Interviewer: The target is a glutaredoxin from Gammaproteobacteria: MNSKTLLLYSGDGCHLCDQAKDIVFQVLPADWRLEEISIRGVPELEARYGVRIPVIAIAGGEEKGWPFTAGQVRKMVGMSEA

The starting design is an antibody Fv, numbered sequentially along each chain: VH: QVQLVQSGAEVKKPGSSVKVSCKASGGSISVSRMSWVRQAPGQGLEWMGWIDPERGKTNYAQKFQGRVIITADESSNTAYMELNSLKSEDTAVYYCAKTRLIVLRNKGTYTPQPIDIWGQGTMVTVSS VL: DIVLTQTPLSLPVSLGDQASISCRSSQSLLDSDGNNRLHWYLQKPGQSPKLLIYKASKRFSGVPDRFSGSGSGTDFTLKISRVEAEDLGVYFCSQTLNDDSLTFGAGTKLELK

Co-folded model of the target and the binder:
Amino acid sequence: MNSKTLLLYSGDGCHLCDQAKDIVFQVLPADWRLEEISIRGVPELEARYGVRIPVIAIAGGEEKGWPFTAGQVRKMVGMSEA
Amino acid sequence: QVQLVQSGAEVKKPGSSVKVSCKASGGSISVSRMSWVRQAPGQGLEWMGWIDPERGKTNYAQKFQGRVIITADESSNTAYMELNSLKSEDTAVYYCAKTRLIVLRNKGTYTPQPIDIWGQGTMVTVSS
Amino acid sequence: DIVLTQTPLSLPVSLGDQASISCRSSQSLLDSDGNNRLHWYLQKPGQSPKLLIYKASKRFSGVPDRFSGSGSGTDFTLKISRVEAEDLGVYFCSQTLNDDSLTFGAGTKLELK
């Protein structure tokens, strides 16, 4: 499993998902991978995330639903001093 | 944080080849698209091609097809651009550049972001 | 191939002036998600290009708010509300609409009168 992968759960016509990608683009470290997962047509994902998208997540770790800030993304990926 | 450091300036004769290296530090090239862009003195930016090291896929601008070879060595975290059959009009600064890719996992496709990190450039002078 | 045409190629200004630079694409840069895949870079003398505006209108981190981008489809504009000395250099538009190519406009040189 790639420990430097940020997941983005998204859907069709999701304007907030576009805003999430912009925040991530501006602050995600360049050695981190961004993978988008559409929940559309995947019943398990629609059930878990359907009313919550956009959701960013680290596999086996923290999830964060909208709204979130650049600072919260930095903390989630370990960019803050912690 | 991530830096791209290119090999030094080169002076070449017409008909020869040049291979410019671009070493990344602070991040892996495997999660990126590595592009090569050149700029002749006093001129604009000219895209030459890219490589997606993870996919092993290359794409070259039509103008350079058959003369350019773009490669990557993930173990040394270095991308390379080789330009063959050099002519005086190939005199330029050659830049490597790094783009993050958004992977759309459901389709196995990639969406490139704009280039956000550029190397310092490598001057290649072609003269007899 | 997608062709980007910038006008003007040279833009002489005085400090404090408003500046406006145009980029026209040979085909629409609006992607299926509704994003315009048109970006603006500044290359200061002797330096590598740096990203200013992405997706037509979004300022990249650290870019002053005197820079703004607008437009959609084929016609795009970069504006500088009050030109400062650090803004001088060459501005390029670029597109990332599809996976097959990356292209640049010819550049607009912003220089003092």

How does it sit?

Designer: Every structure and outcome here is computed, with nothing measured in an experiment. CDR-H3 runs along a target strand, its Val103 and Arg105 pairing backbone to backbone with target Leu34 and Glu36. Heavy-chain Arg100 hydrogen-bonds to the backbone of the preceding target loop. On the neighboring target helix, both chains surround Phe25, while light-chain lysines pair with target Asp18 and Asp22.

Interviewer: What does light-chain K58R do in CDR-L2?

Designer: It is computed to be neutral, so the starting design remains the running best. Lysine and arginine are both long and positive, and either forms the salt bridge with target Asp22.

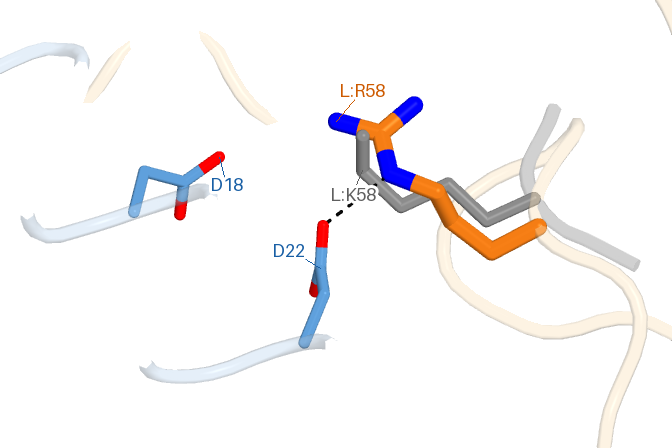
Light-chain K58R, with the old side chain gray, the new one orange, and target Asp18 and Asp22 blue. Here and below, any dashes link polar atoms that lie close in one sampled model; the description keeps to bonds found in a majority of the models.

Interviewer: And heavy-chain L101G with light-chain Y54K/S61T?

Designer: That variant is computed to be strongly unfavorable and is dropped. Beforehand, light-chain framework Tyr54 lies against target Asp22, Phe25 and Gln26, light-chain Ser61 bonds through its backbone to that glutamine, and heavy-chain Leu101 grazes target Leu34. Afterward, the antibody cannot be placed reliably. Losing the aromatic ring or loosening CDR-H3 with glycine could each contribute.

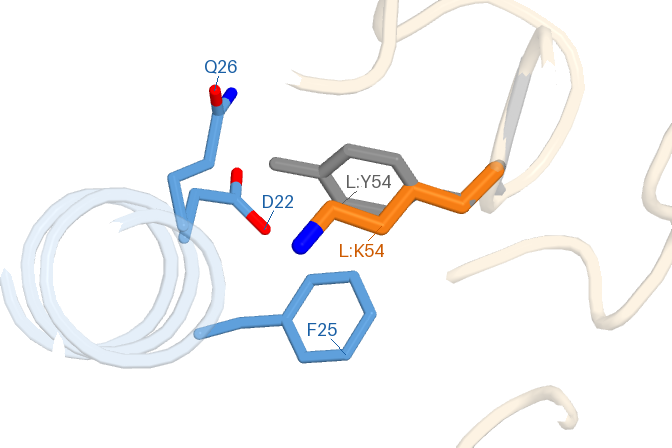
Light-chain Y54K, laid onto the earlier design's pose, with target Asp22, Phe25 and Gln26.

Interviewer: How about light-chain D99N in CDR-L3?

Designer: This edit is computed to be favorable and joins the running best. It removes a negative charge, but neither side chain keeps in touch with the target, so contacts do not explain the gain.

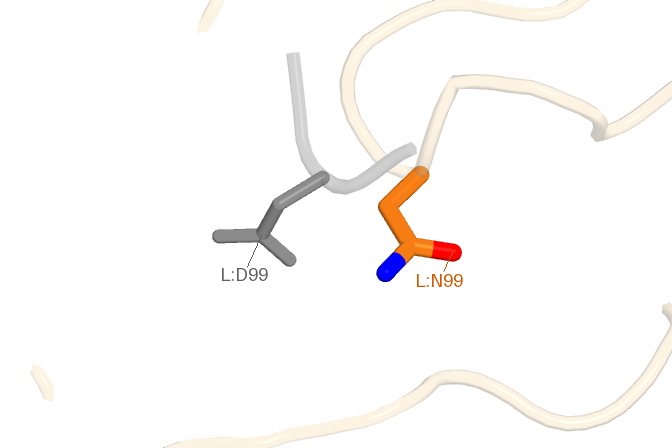
Light-chain D99N, with no target residue close enough to draw.

Interviewer: What comes of heavy-chain R100A/V103S with light-chain Y54Q?

Designer: The combination is computed to be very unfavorable, with no dependable pose, and is set aside. Alanine cannot reproduce arginine's hydrogen bonds to target Leu28, Pro29 and Trp32. Serine is less suited to a strand than valine, and glutamine lacks the ring that covers target Phe25. Any of these might matter.

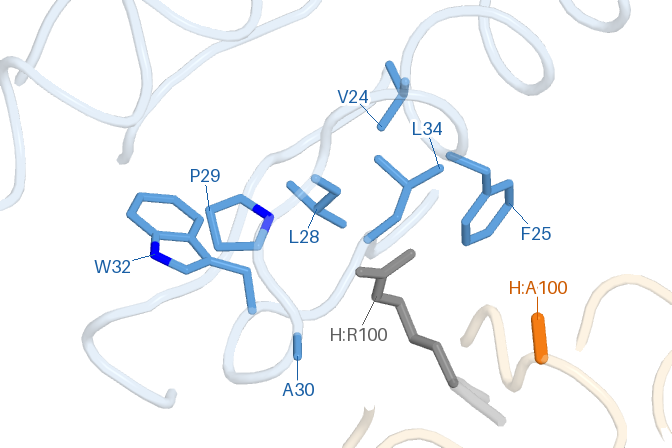
Heavy-chain R100A with target Phe25, Leu28, Pro29 and Trp32.

Interviewer: And heavy-chain R100L with light-chain F60T/S61Y?

Designer: It too is computed to be heavily unfavorable, and the running best stands. Leucine only brushes target Phe25 and Trp32, giving up arginine's bonds to the loop. In CDR-L2, the new residues lose hold of target Phe25 and Gln26. Several contacts disappear together, so no single edit takes the blame.

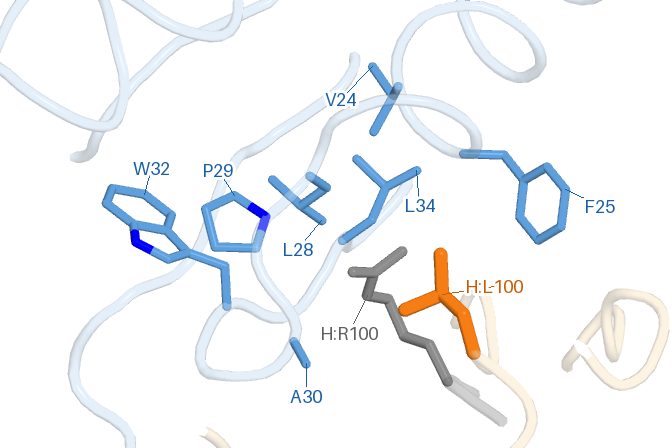
Heavy-chain R100L with target Phe25, Leu28, Pro29 and Trp32.

Interviewer: What about light-chain D33N in CDR-L1?

Designer: Its computed effect is negligible, so it is not kept. Charged or neutral, the side chain just skims target Asp18.

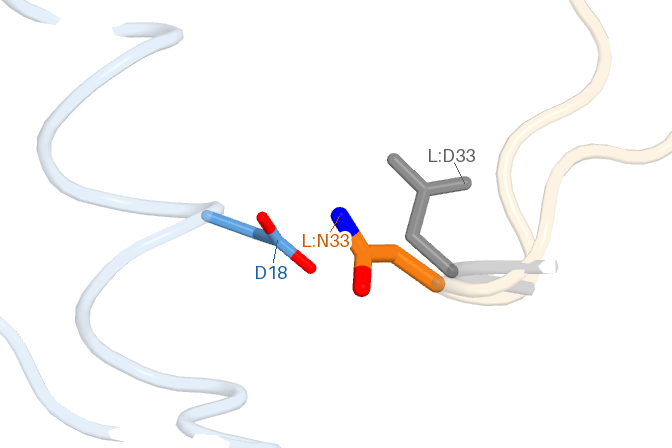
Light-chain D33N beside target Asp18.

Interviewer: And heavy-chain V103I in CDR-H3?

Designer: Also computed to be neutral, so valine stays. Both residues rest against target Glu35 and pair with target Leu34 and Glu36 through the backbone, which probably leaves an extra methyl group little to add.

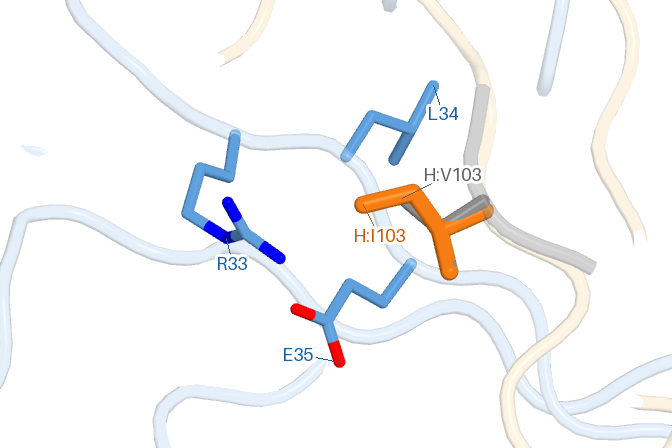
Heavy-chain V103I with target Arg33, Leu34 and Glu35.

Interviewer: How does heavy-chain V31I/S32D with light-chain S101T fare?

Designer: It is computed to be strongly favorable and becomes the running best. In CDR-H1, isoleucine reaches target Asp31 as well as Arg33, and the new aspartate lightly meets target Trp32. The light-chain position has no lasting contact either way. Heavy-chain Arg100 shifts toward target Ala30, losing its bond to Trp32, and heavy-chain Lys98 loses its bond to that alanine. A snugger fit around the loop is plausible, but the edits cannot be separated.

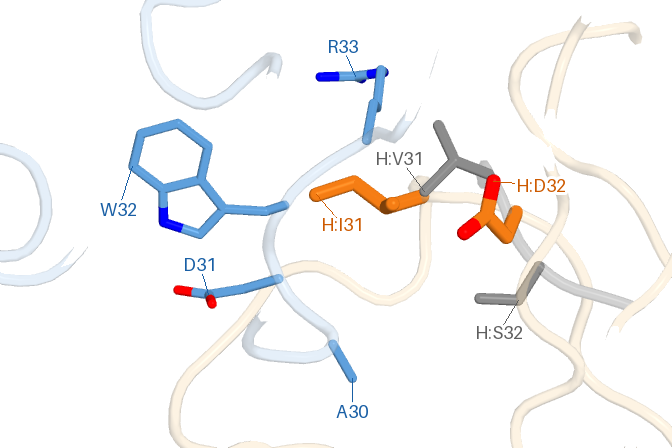
Heavy-chain V31I/S32D with target Ala30, Asp31, Trp32 and Arg33.

Interviewer: What of heavy-chain I31Y/Q113W with light-chain N35Y?

Designer: Together they are computed to be unfavorable and are discarded. Heavy-chain Tyr31 exchanges target Asp31 for Asn2, and the tryptophan spreads from target Phe25 onto Val24, Leu28 and Leu34. The light-chain tyrosine touches target Asp18 without asparagine's hydrogen bond, and heavy-chain Val103 loses its backbone bond to target Leu34. The added bulk may disturb the strand pairing.

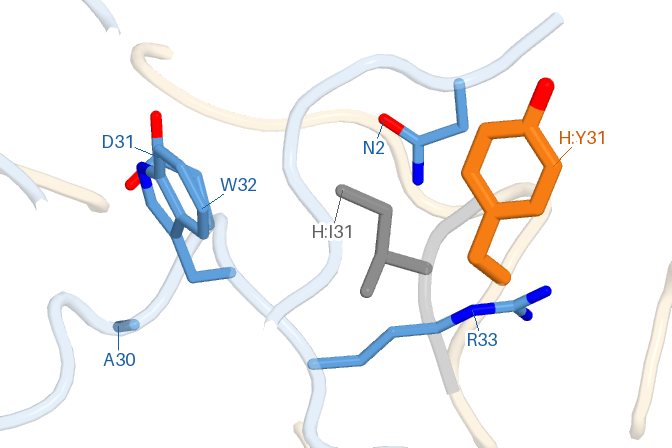
Heavy-chain I31Y with target Asn2, Asp31 and Arg33.

Interviewer: And heavy-chain I117Y, at the base of CDR-H3?

Designer: That is computed to be unfavorable, so isoleucine remains. Tyrosine presses on target Ala30, which isoleucine hardly reaches, while heavy-chain Val2 loses touch with target Asp31. The ring may crowd this corner.

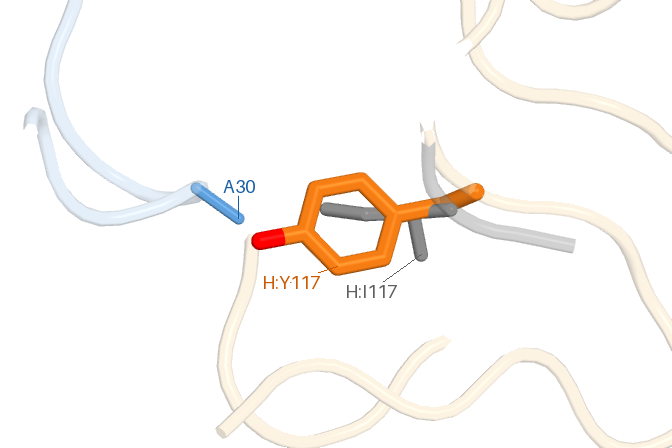
Heavy-chain I117Y beside target Ala30.

Interviewer: What about heavy-chain V103I/Y110I with light-chain D33N?

Designer: The variant is computed to be level with the running best, which stays. The strand pairing persists, and heavy-chain position 110 has no stable target contact either way. Asparagine removes a negative charge near target Asp18, yet the set shows no net benefit.

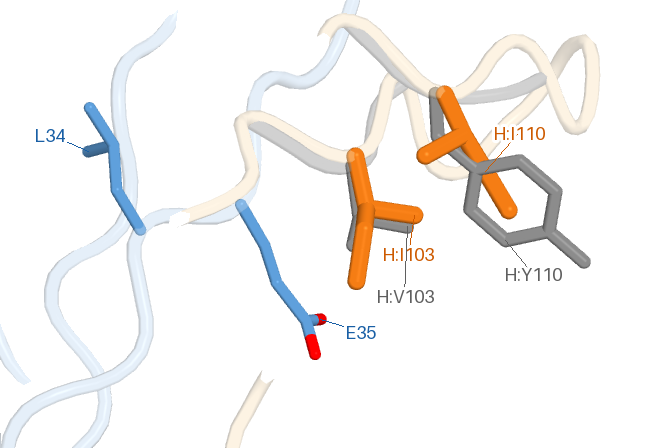
Heavy-chain V103I/Y110I with target Leu34 and Glu35.

Interviewer: And heavy-chain L101I in CDR-H3?

Designer: It is computed to be unfavorable by a wide margin, so leucine is retained. Both isomers scarcely reach target Leu34, so their own contacts give no explanation. Neighboring heavy-chain Arg100 does rearrange on the target loop, suggesting that branching nearer the backbone alters the shape of CDR-H3.

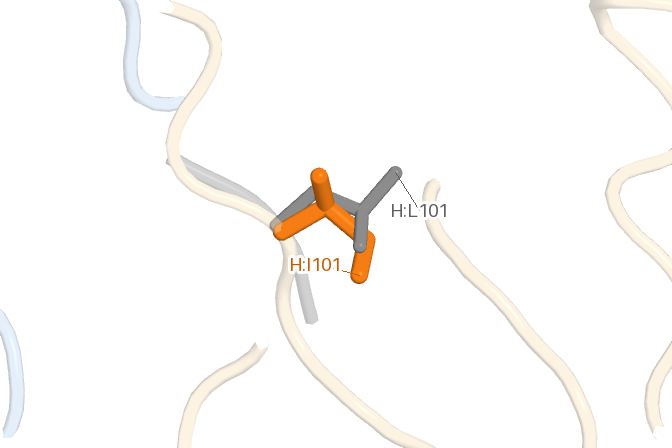
Heavy-chain L101I, with no target residue near enough to show.

Interviewer: What happens with heavy-chain G27R/R100I and light-chain Y54R?

Designer: They are computed to be highly unfavorable and go no further. The pose shifts, with heavy-chain Arg27 bonding to the backbone of target Trp32 and light-chain Arg54 forming a salt bridge with target Asp22. Isoleucine still touches target Phe25 but cannot make arginine's hydrogen bonds, and tyrosine's contacts with target Phe25 and Gln26 vanish. The new polar contacts apparently cannot compensate.

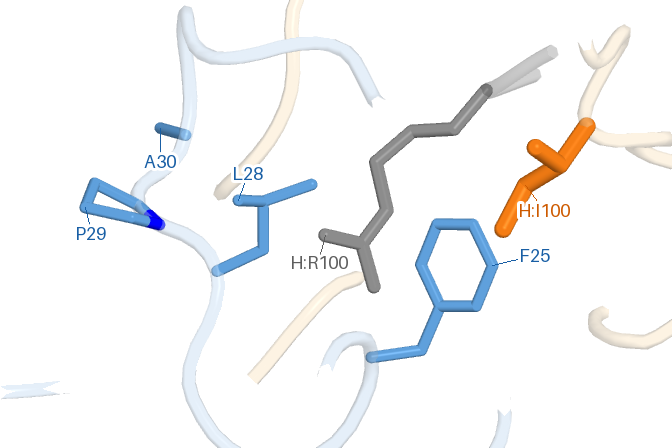
Heavy-chain R100I with target Phe25, Leu28, Pro29 and Ala30.

Interviewer: And light-chain R37Y in CDR-L1?

Designer: The computed effect is sharply unfavorable, so arginine stays. Neither residue holds a target contact, leaving the size of the loss unexplained. Arginine might support the antibody's own loops.

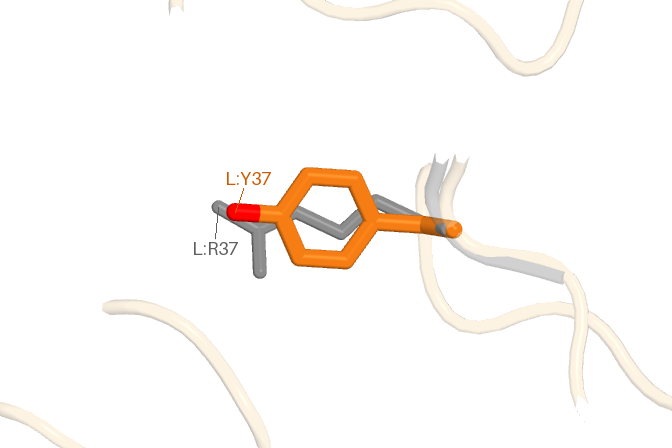
Light-chain R37Y, with no target residue within drawing distance.

Interviewer: How about heavy-chain V103I/Q113L with light-chain D33N?

Designer: This set is computed to be roughly neutral and is not adopted. Leucine lies against target Phe25 as glutamine does, isoleucine keeps the strand pairing while touching target Glu35, and asparagine again removes the like charge near target Asp18. The main contacts change little.

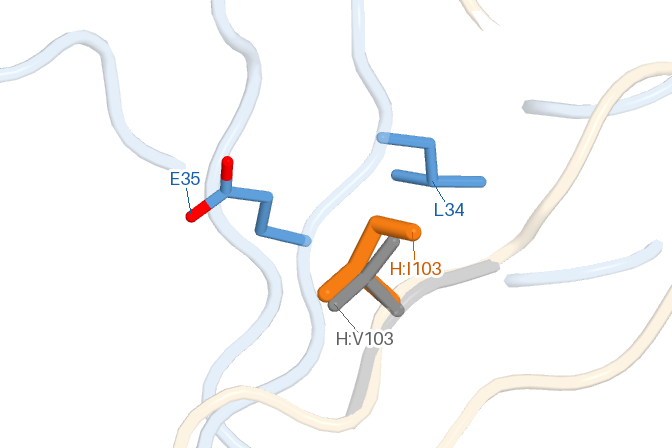
Heavy-chain V103I beside target Leu34 and Glu35.

Interviewer: And heavy-chain G26I/L104H with light-chain S61Y?

Designer: The variant is computed to be favorable, and all three edits enter the running best. In CDR-H3, histidine hydrogen-bonds to target Glu36, where leucine only rests against it. Heavy-chain Ile26 gives up glycine's faint contact with target Asp31, and light-chain Tyr61 keeps the backbone bond to target Gln26. A polar partner for the glutamate is a plausible reason, though no variant isolates it.

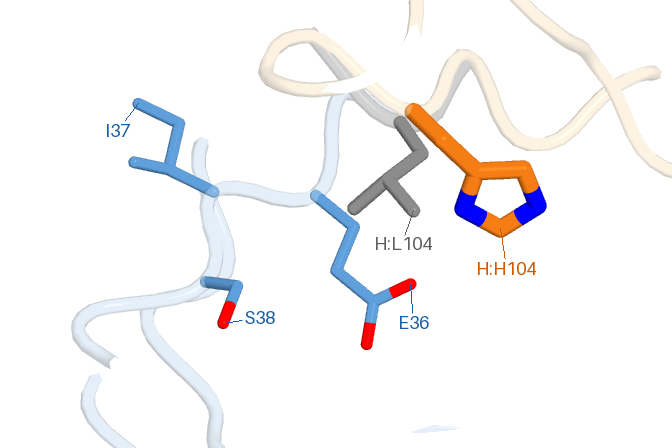
Heavy-chain L104H with target Glu36, Ile37 and Ser38.

Interviewer: Which design is best overall?

Designer: The one carrying heavy-chain G26I/V31I/S32D/L104H and light-chain S61Y/D99N/S101T. It is computed to be far more favorable than the start, with a confidently predicted interface: VH: QVQLVQSGAEVKKPGSSVKVSCKASIGSISIDRMSWVRQAPGQGLEWMGWIDPERGKTNYAQKFQGRVIITADESSNTAYMELNSLKSEDTAVYYCAKTRLIVHRNKGTYTPQPIDIWGQGTMVTVSS VL: DIVLTQTPLSLPVSLGDQASISCRSSQSLLDSDGNNRLHWYLQKPGQSPKLLIYKASKRFYGVPDRFSGSGSGTDFTLKISRVEAEDLGVYFCSQTLNNDTLTFGAGTKLELK

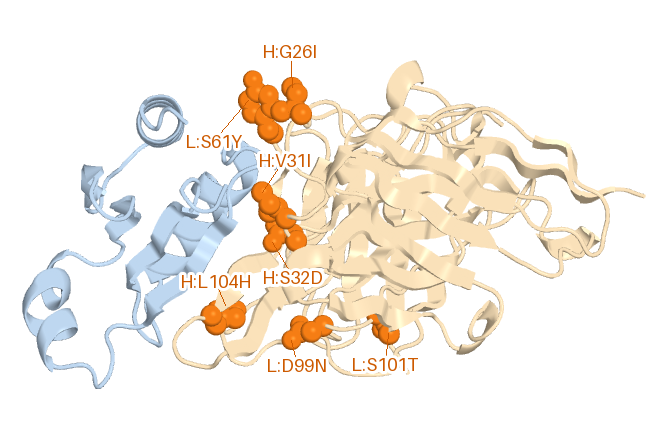
The whole final complex, with the target pale blue, the binder pale orange, and side chains that differ from the start as orange spheres.

Interviewer: What does this target want from a binder?

Designer: The predictions favor a CDR-H3 backbone paired with target Leu34 and Glu36, with valine or isoleucine at heavy-chain position 103. In the best design, heavy-chain His104 and Arg105 give target Glu36 and Glu35 polar partners, while heavy-chain Ile31 and Glu54 meet target Arg33.

They also favor keeping heavy-chain Arg100 to donate hydrogen bonds to the target backbone, and light-chain Tyr54 and Phe60 as aromatic cover for target Phe25, although replacements there come only alongside other edits. Target Asp22 suits a positive partner, either lysine or arginine at light-chain position 58.

The predictions discourage bulk that comes at the cost of strand pairing, tyrosine at heavy-chain position 117, and the replacements tried at heavy-chain Leu101 and light-chain Arg37, which appear to matter despite having little or no contact with the target.